# Redesigning a minibinder against a glutathione transferase

The target, glutathione transferase from Acrobeloides nanus (possibly one domain of it): MMPKCNYFWVSGAIRLVAKTLKKKALCDMYSLQIQDHFNAIRPWIDVKVFGIEGLEEKFNEVFIPEITEKFAPVFEKVLEKNPSGYLVGETLTWVDFHLADFTDKCITCGKEDIFENFPKLVAHRDKILSLPNLQEYLKSRPDYAI

The starting design, a 74-residue minibinder: EDDRRRRRKQLYYYLYMQSLIRILELIKAFLGDDAEDIAEVLPHLLFIFMADLGPDDDDDEAERFIRLFRRFIQ

The predicted pose of the binder on its target:
């Protein structure tokens, strides 16, 4: 029996990896973009996590503009153009977890209603974090700083 | 001044590690124990998070990421 050799044919695509070169490149591109936004908000992360003075200033001048004027409009538009509700293609891919996690961080560590004008982004986060296989982990996961 | 800069740099790497671990734990929770599915995803995420460390600027920090990655996949 060759069950692991046959997974390519049965799954059609390893469950979280996009099937075409273009879609694989889009996953990498979106993930790099999300990471760029994470890096751009580092001045706010610094004061928030390490208790440095200037939290309100960095929140208003770094975090809010980066998330609401750069991150959210880009990804909201991508999600608006994809009827599946996933970031790339018609199936769940690994980059959906990256986006949902980053979106969730902005809500839970930043501002609960930060995406009130970006309903697709909120719906995406809710869709991914509601996946049945995640529920036991989400109930018990560590309390990360950010 | 040098101690403050070094401490901030170490704390940034700690925050990157947490961010990577959060995403990997979500993916692992979804996939379960299927190591083949994990193996196909991990290079993408590792590459993206390692891109911020620079090629050789902090060899100790990069080695720490790689060691933690190996422990995560066993």
């Amino acid at each position: 029996m060759m069950p692991k050799c046959n997974y390519f044919w049965v799954s059609g695509a390893i469950r979280l990896v996009a099937k075409t070169l273009k879609k694989k490149a889009l996953c990498d591109m979106y993930s790099l973009q999300i990471q760029d936004h994470f890096n751009a908000i580092r001045p706010w992360i610094d004061v928030k996590v390490f208790g440095i003075e200037g939290l309100e200033e960095k929140f208003n001048e770094v975090f809010i503009p980066e998330i609401t004027e750069k991150f959210a409009p880009v990804f909201e538009k991508v999600l608006e153009k994809n009827p599946s509700g996933y970031l790339v293609g018609e199936t769940l891919t690994w980059v959906d977890f990256h986006l949902a996690d980053f979106t969730d961080k902005c809500i839970t560590c930043g501002k609960e209603d930060i995406f009130e004008n970006f309903p697709k982004l909120v719906a995406h986060r809710d869709k991914i974090l509601s996946l049945p296989n995640l529920q036991e982990y989400l109930k018990s996961r560590p309390d990360y700083a950010i | 001044e040098d101690d403050r800069r070094r401490r901030r740099k170490q704390l940034y790497y700690y925050l990157y590690m947490q961010s990577l671990i959060r995403i990997l734990e979500l993916i692992k929770a979804f996939l379960g124990d299927d190591a083949e599915d994990i193996a196909e995803v991990l290079p993408h995420l590792l590459f993206i998070f390692m891109a911020d460390l620079g090629p050789d600027d902090d060899d100790d920090e990069a080695e720490r990421f790689i060691r933690l990655f190996r422990r995560f996949i066993q």

The site is largely helical. The binder's first helix runs from the target's F50, past F38, N39 and R42, alongside the charged D101 and K105, and on to a hydrophobic patch formed by L16, L92, W94, F97 and L131. The second helix lies against the target's I14, D28, Q35 and W94.

All structures and binding outcomes here are computed predictions, not experimental observations. Each round alters the working design, the best binder sequence so far.

## Round 1: Y12L and R22V

With Y12L and R22V, the design ranks lower. Originally the binder's Y12 hydrogen-bonds to the target's D46, and its R22 forms salt bridges with the target's D101 and D104. Neither new side chain can make such bonds, but the variant has no reliable predicted placement, and the loss cannot be assigned to either change.

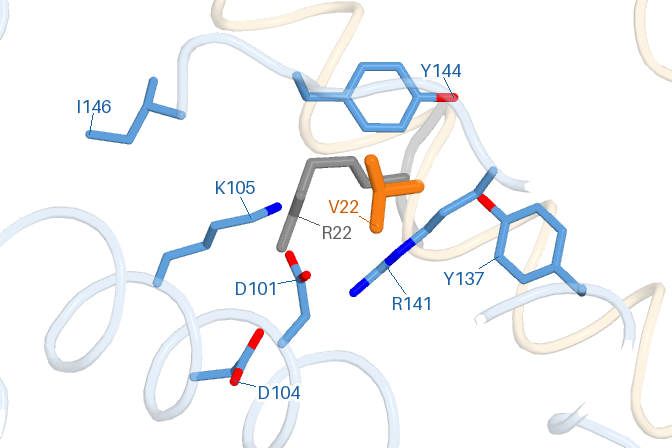
R22V near the target's D101, D104 and K105, with the old side chain gray, the new one orange and target residues blue. Only one of the repeated predictions is pictured each time, with dashes for its possible hydrogen bonds; a bond that most other predictions lack is treated as absent in the text.

## Round 2: L15E and E36L

L15E and E36L together decrease predicted affinity. The binder's L15 rests against the target's V49, whereas glutamate meets I45 and brings a negative charge close to the target's D46. Repulsion is a plausible cause, though the pairing leaves it unproven. Binder position 36 only grazes the target before and after.

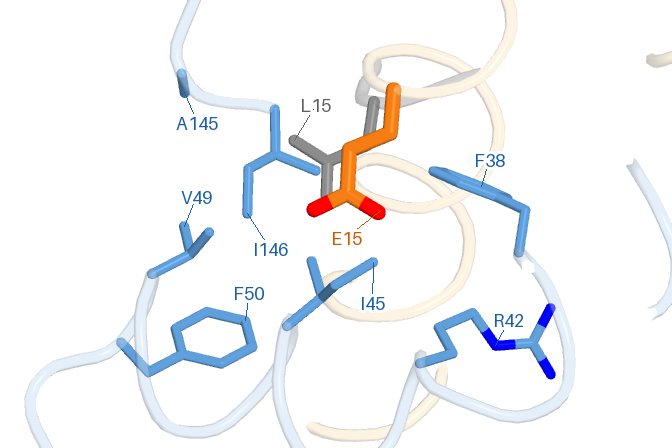
L15E among the target's F38, I45, V49 and F50.

## Round 3: L31F

L31F is expected to give a weaker binder. The binder's L31 nestles against the target's R15 and L16 and makes a backbone hydrogen bond to R15. Phenylalanine is also hydrophobic, but its rigid ring may fit poorly here. No dependable complex is predicted to confirm this.

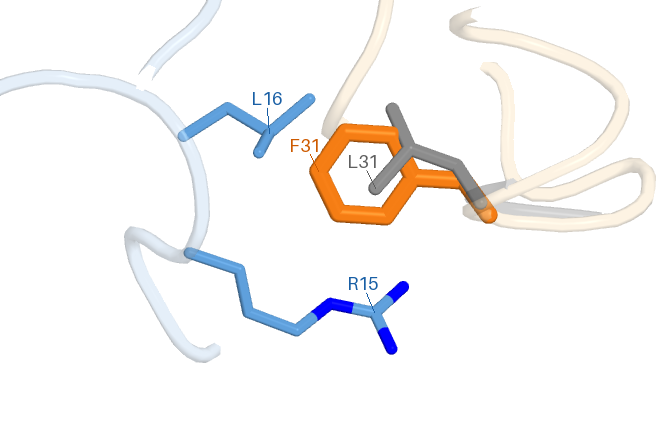
L31F beside the target's R15 and L16.

## Round 4: R8K and E40Q

After R8K and E40Q, predicted affinity is essentially unchanged. Neither residue at binder position 8 holds a consistent contact, and Q40 touches the target's I14 just as E40 does. A nonpolar neighbor presumably has little use for the glutamate's charge.

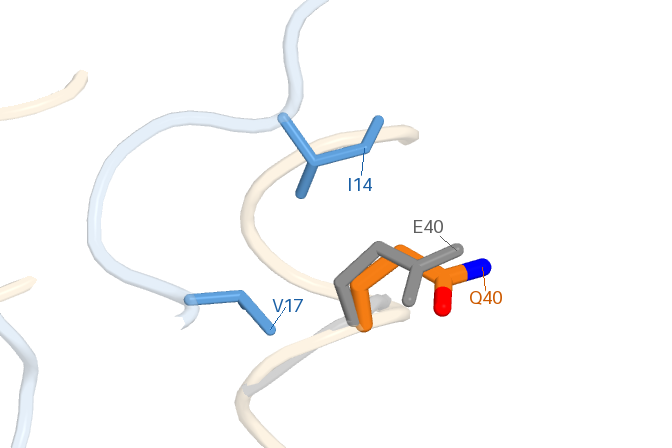
E40Q near the target's I14 and V17.

## Round 5: R7E

R7E leaves the ranking about where it was. Neither side chain has a lasting contact with the target, which probably explains why even a charge reversal is tolerated. The starting sequence remains the working design.

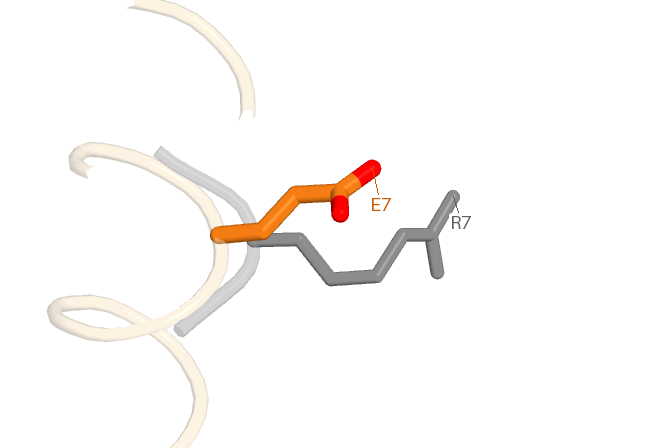
R7E, with no target residue close enough to draw.

## Round 6: F30V

The modelled interaction gets weaker with F30V. The binder's F30 reaches the target's L16, L92, F97 and L131, and its backbone hydrogen-bonds to N133. Valine touches F97 and L134 but gives up the rest, and several polar contacts along the first helix also disappear. This patch seems to need a larger hydrophobic group.

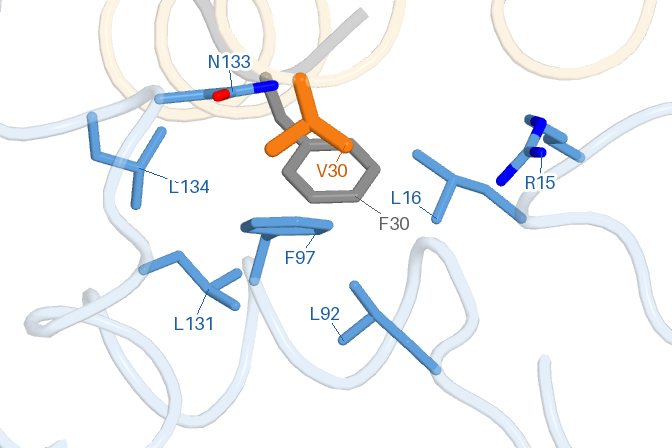
F30V among the target's L16, L92, F97 and L131.

## Round 7: A29S and D52Q

A29S with D52Q ranks higher, and both enter the working design. Binder position 29 shifts its contact from the target's Y137 to L134. At position 52, aspartate hydrogen-bonds to the target's Q35 and N39, while glutamine keeps the N39 bond and lies against Q35. A longer, neutral amide may suit these uncharged partners. Polar contacts elsewhere are both gained and lost, however, and neither change can take sole credit.

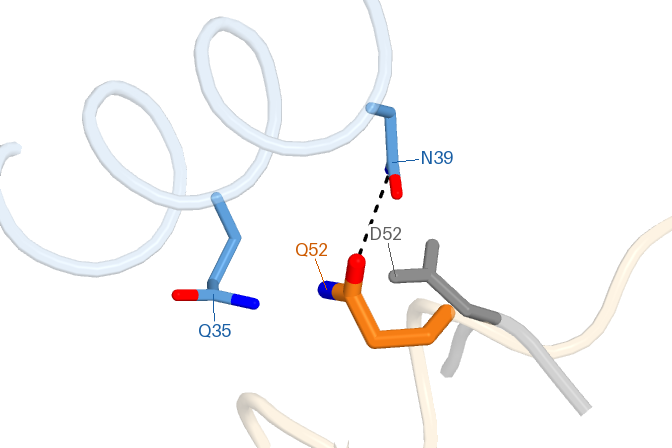
D52Q next to the target's Q35 and N39.

## Round 8: R8F and L45V

R8F and L45V make little difference to predicted affinity and are not kept. In the current working design, the binder's R8 does touch the target's F50 and I52, and phenylalanine does likewise. V45 preserves L45's contact with the target's W94. Both positions keep their partners, consistent with the flat result.

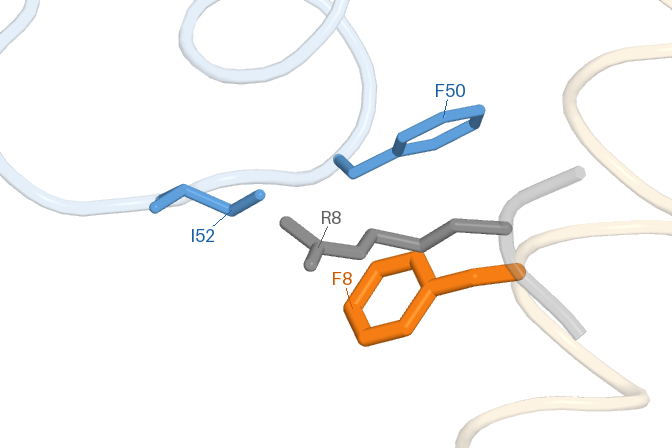
R8F beside the target's F50 and I52.

## Round 9: I27E

Predicted affinity decreases sharply with I27E. The binder's I27 sits against the target's L16, W94 and F97, and the variant cannot be placed with confidence. The likely reason is that burying a carboxylate among these side chains strips away its water without supplying a compensating charge.

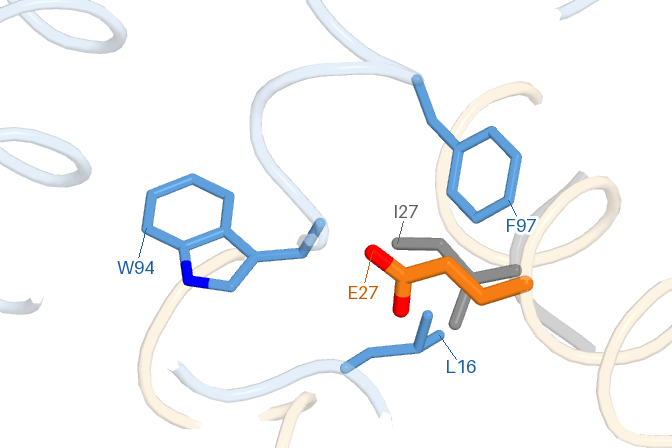
I27E facing the target's L16, W94 and F97.

## Round 10: Y12F and R22N

The design with Y12F and R22N ranks about level with the working design and is set aside. The binder's Y12 now contacts only the target's R42, while phenylalanine also reaches F38, N39 and I45. N22 stays against the target's Y144 but loses arginine's salt bridge to D101, along with its unfavorable closeness to R141. Gains and losses may cancel, but the salt bridge appears dispensable.

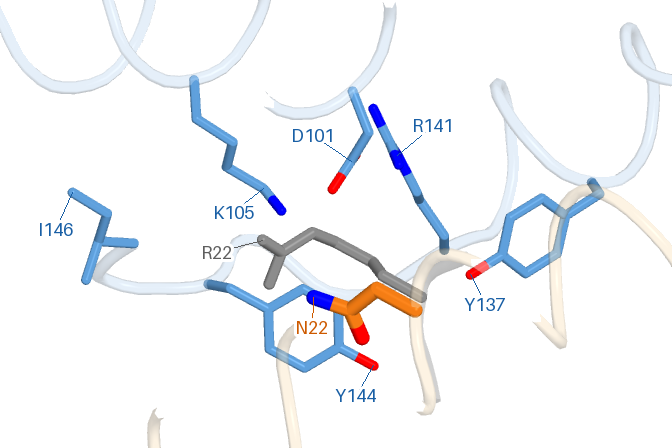
R22N near the target's D101, R141 and Y144.

## Round 11: I23K and V41L

I23K plus V41L is expected to be a much weaker binder. The binder's I23 lies against the target's H98 and D101, and its V41 against W94. Lysine could bury a charge, and leucine could crowd the tryptophan. With no trustworthy predicted arrangement, either or both may be responsible.

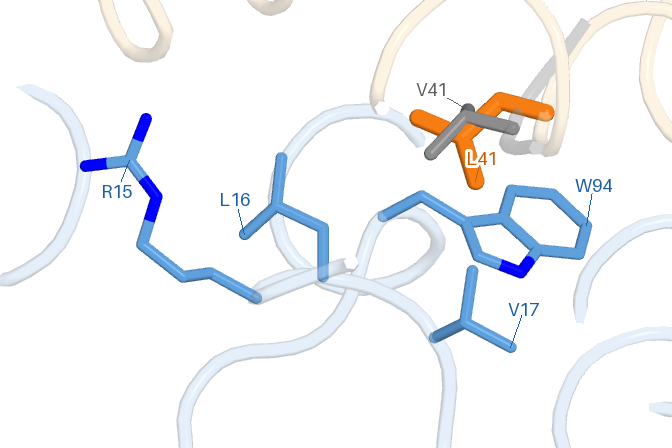
V41L near the target's V17 and W94.

## Round 12: Y16N

Y16N strengthens the modelled interaction and joins the working design. Like tyrosine, the binder's N16 touches the target's F38 and hydrogen-bonds to N39, but it adds a bond to Q35. Elsewhere, the binder's S19 also bonds to the target's Q35, and its R8 gains a salt bridge with D46. A compact amide, able to both donate and accept hydrogen bonds, seems to match this polar spot better than a bulky ring.

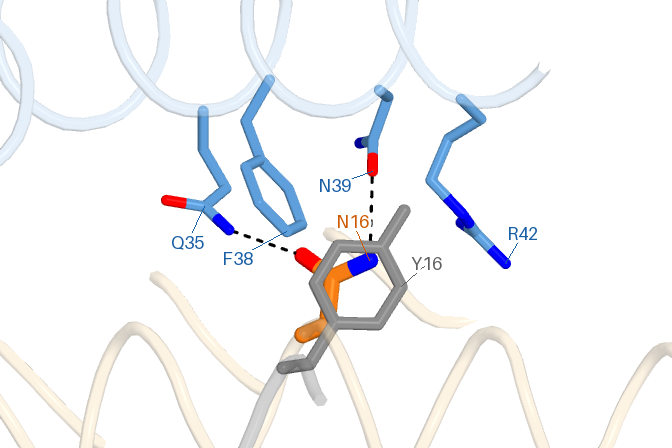
Y16N among the target's Q35, F38, N39 and R42.

## Round 13: Y12F and R22H

Predicted affinity increases with Y12F and R22H, and both are carried forward. The binder's F12 keeps the contact with the target's R42 and adds N39. H22 stays against the target's Y144 and hydrogen-bonds to K105, giving up the D101 salt bridge but avoiding the like charge near R141.

A mostly neutral ring may suit this mixed-charge surface. Comparison with round 10 does not isolate histidine's contribution, because the working design has since gained N16.

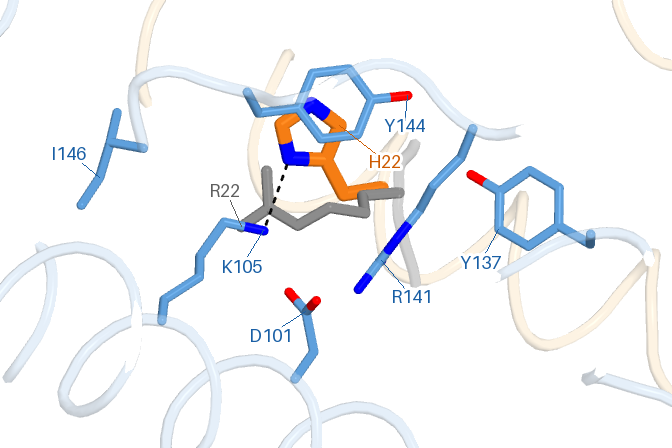
R22H near the target's D101, K105, R141 and Y144.

## Round 14: S19N and E25R

Combining S19N and E25R lowers the ranking. Binder position 19 stays against the target's F38 but switches its hydrogen bond from Q35 to K105. R25 still touches the target's Y137, yet loses glutamate's hydrogen bonds to Y137 and Y144. The binder's L15 also loses contact with the target's F38 and I45. These rearrangements do not single out a cause.

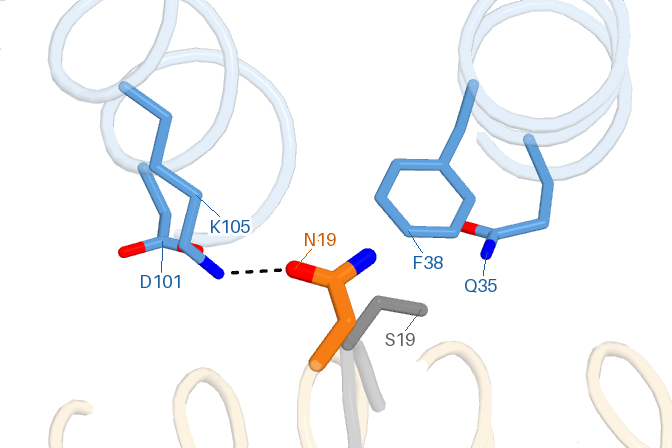
S19N near the target's Q35, F38 and K105.

## Round 15: V41G

With V41G, the modelled interaction gets far weaker. The binder's V41 presses against the target's W94, whereas glycine only brushes V17. Hydrogen bonds from the binder's E25 and L31 vanish too. Removing the side chain probably leaves a cavity, and glycine's flexibility may loosen the helix.

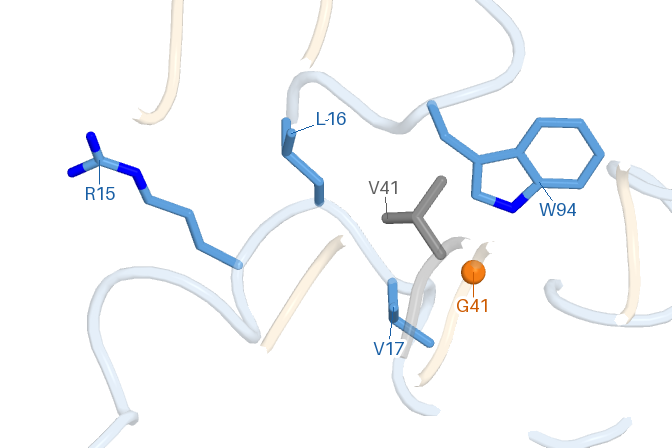
V41G near the target's L16, V17 and W94.

## Round 16: F12W and E25V

F12W and E25V leave predicted affinity roughly the same and are not adopted. The binder's W12 extends to the target's F38 and I45 and adds a hydrogen bond to N39. V25 touches the target's Y137 but cannot bond to either tyrosine. Tryptophan may offset that loss, or glutamate's bonds may simply contribute little.

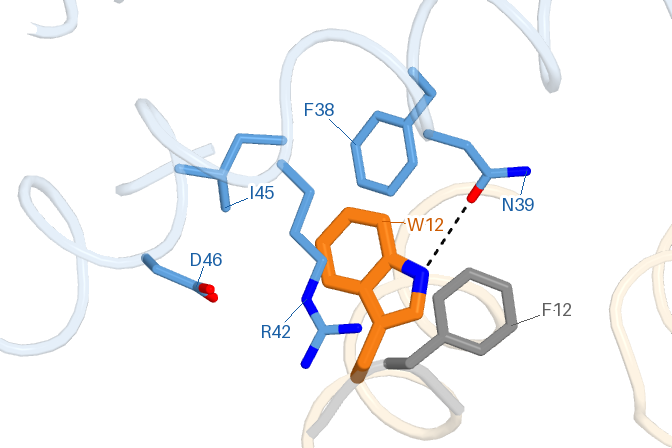
F12W among the target's F38, N39, R42 and I45.

## Round 17: F49W

The ranking hardly moves with F49W, so the working design stands. At this stage neither ring at binder position 49 engages the target consistently, and the extra bulk apparently finds nothing useful to touch.

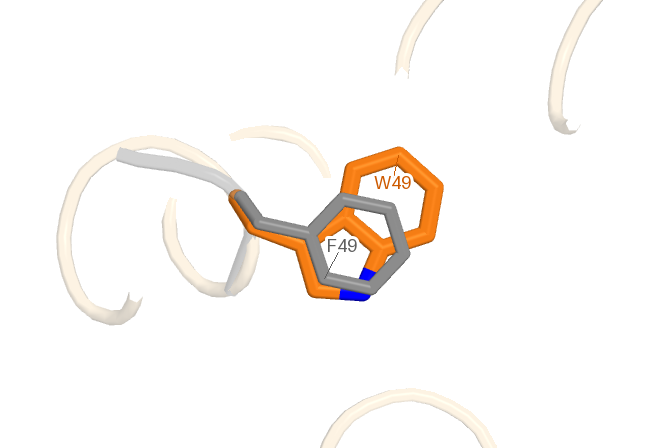
F49W, with no target residue near enough to draw.

## The final design

The best design overall carries Y12F, Y16N, R22H, A29S and D52Q. It ranks far higher than the start, and its interface is predicted with confidence.

Its sequence: EDDRRRRRKQLFYYLNMQSLIHILELIKSFLGDDAEDIAEVLPHLLFIFMAQLGPDDDDDEAERFIRLFRRFIQ

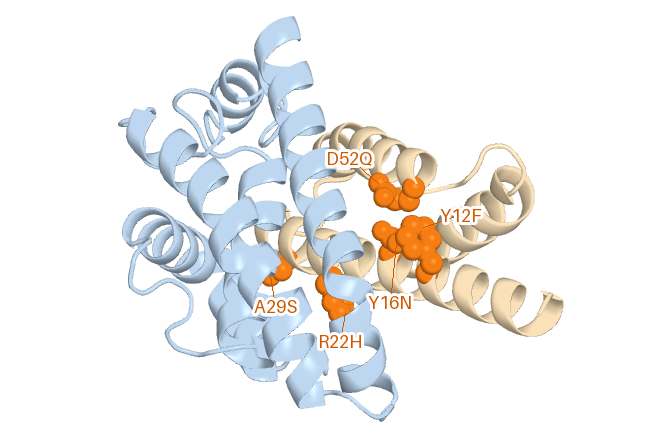
The final complex, with the target pale blue, the binder pale orange and side chains that differ from the start as orange spheres.

## What this target wants from a binder

The predictions favor a closely fitted hydrophobic core against the target's L16, W94 and F97. Binder positions 27, 30, 31 and 41 carry it, with support from I23 and L45. Size matters along with hydrophobicity: the preferred residues are isoleucine at 27, a large ring at 30, leucine rather than phenylalanine at 31, and valine at 41.

Around the target's Q35 and N39, the predictions favor neutral hydrogen-bonding side chains, most clearly asparagine at binder position 16, alongside S19 and Q52. Aromatic residues are accommodated at 12. Histidine at 22 suits the surface by the target's K105 and Y144, and serine at 29 bonds to the backbone of the target's N133 in the final model. The evidence for positions 12, 19, 22, 29 and 52 comes only from paired changes.

The clearest things to avoid are a charge at binder position 27, a smaller side chain at 30 or 41, and a bulky ring at 31. Paired changes also suggest caution with glutamate at 15, near the target's D46, and with lysine at 23. The substitutions tried at peripheral positions 7, 8, 40 and 49 offer little predicted gain.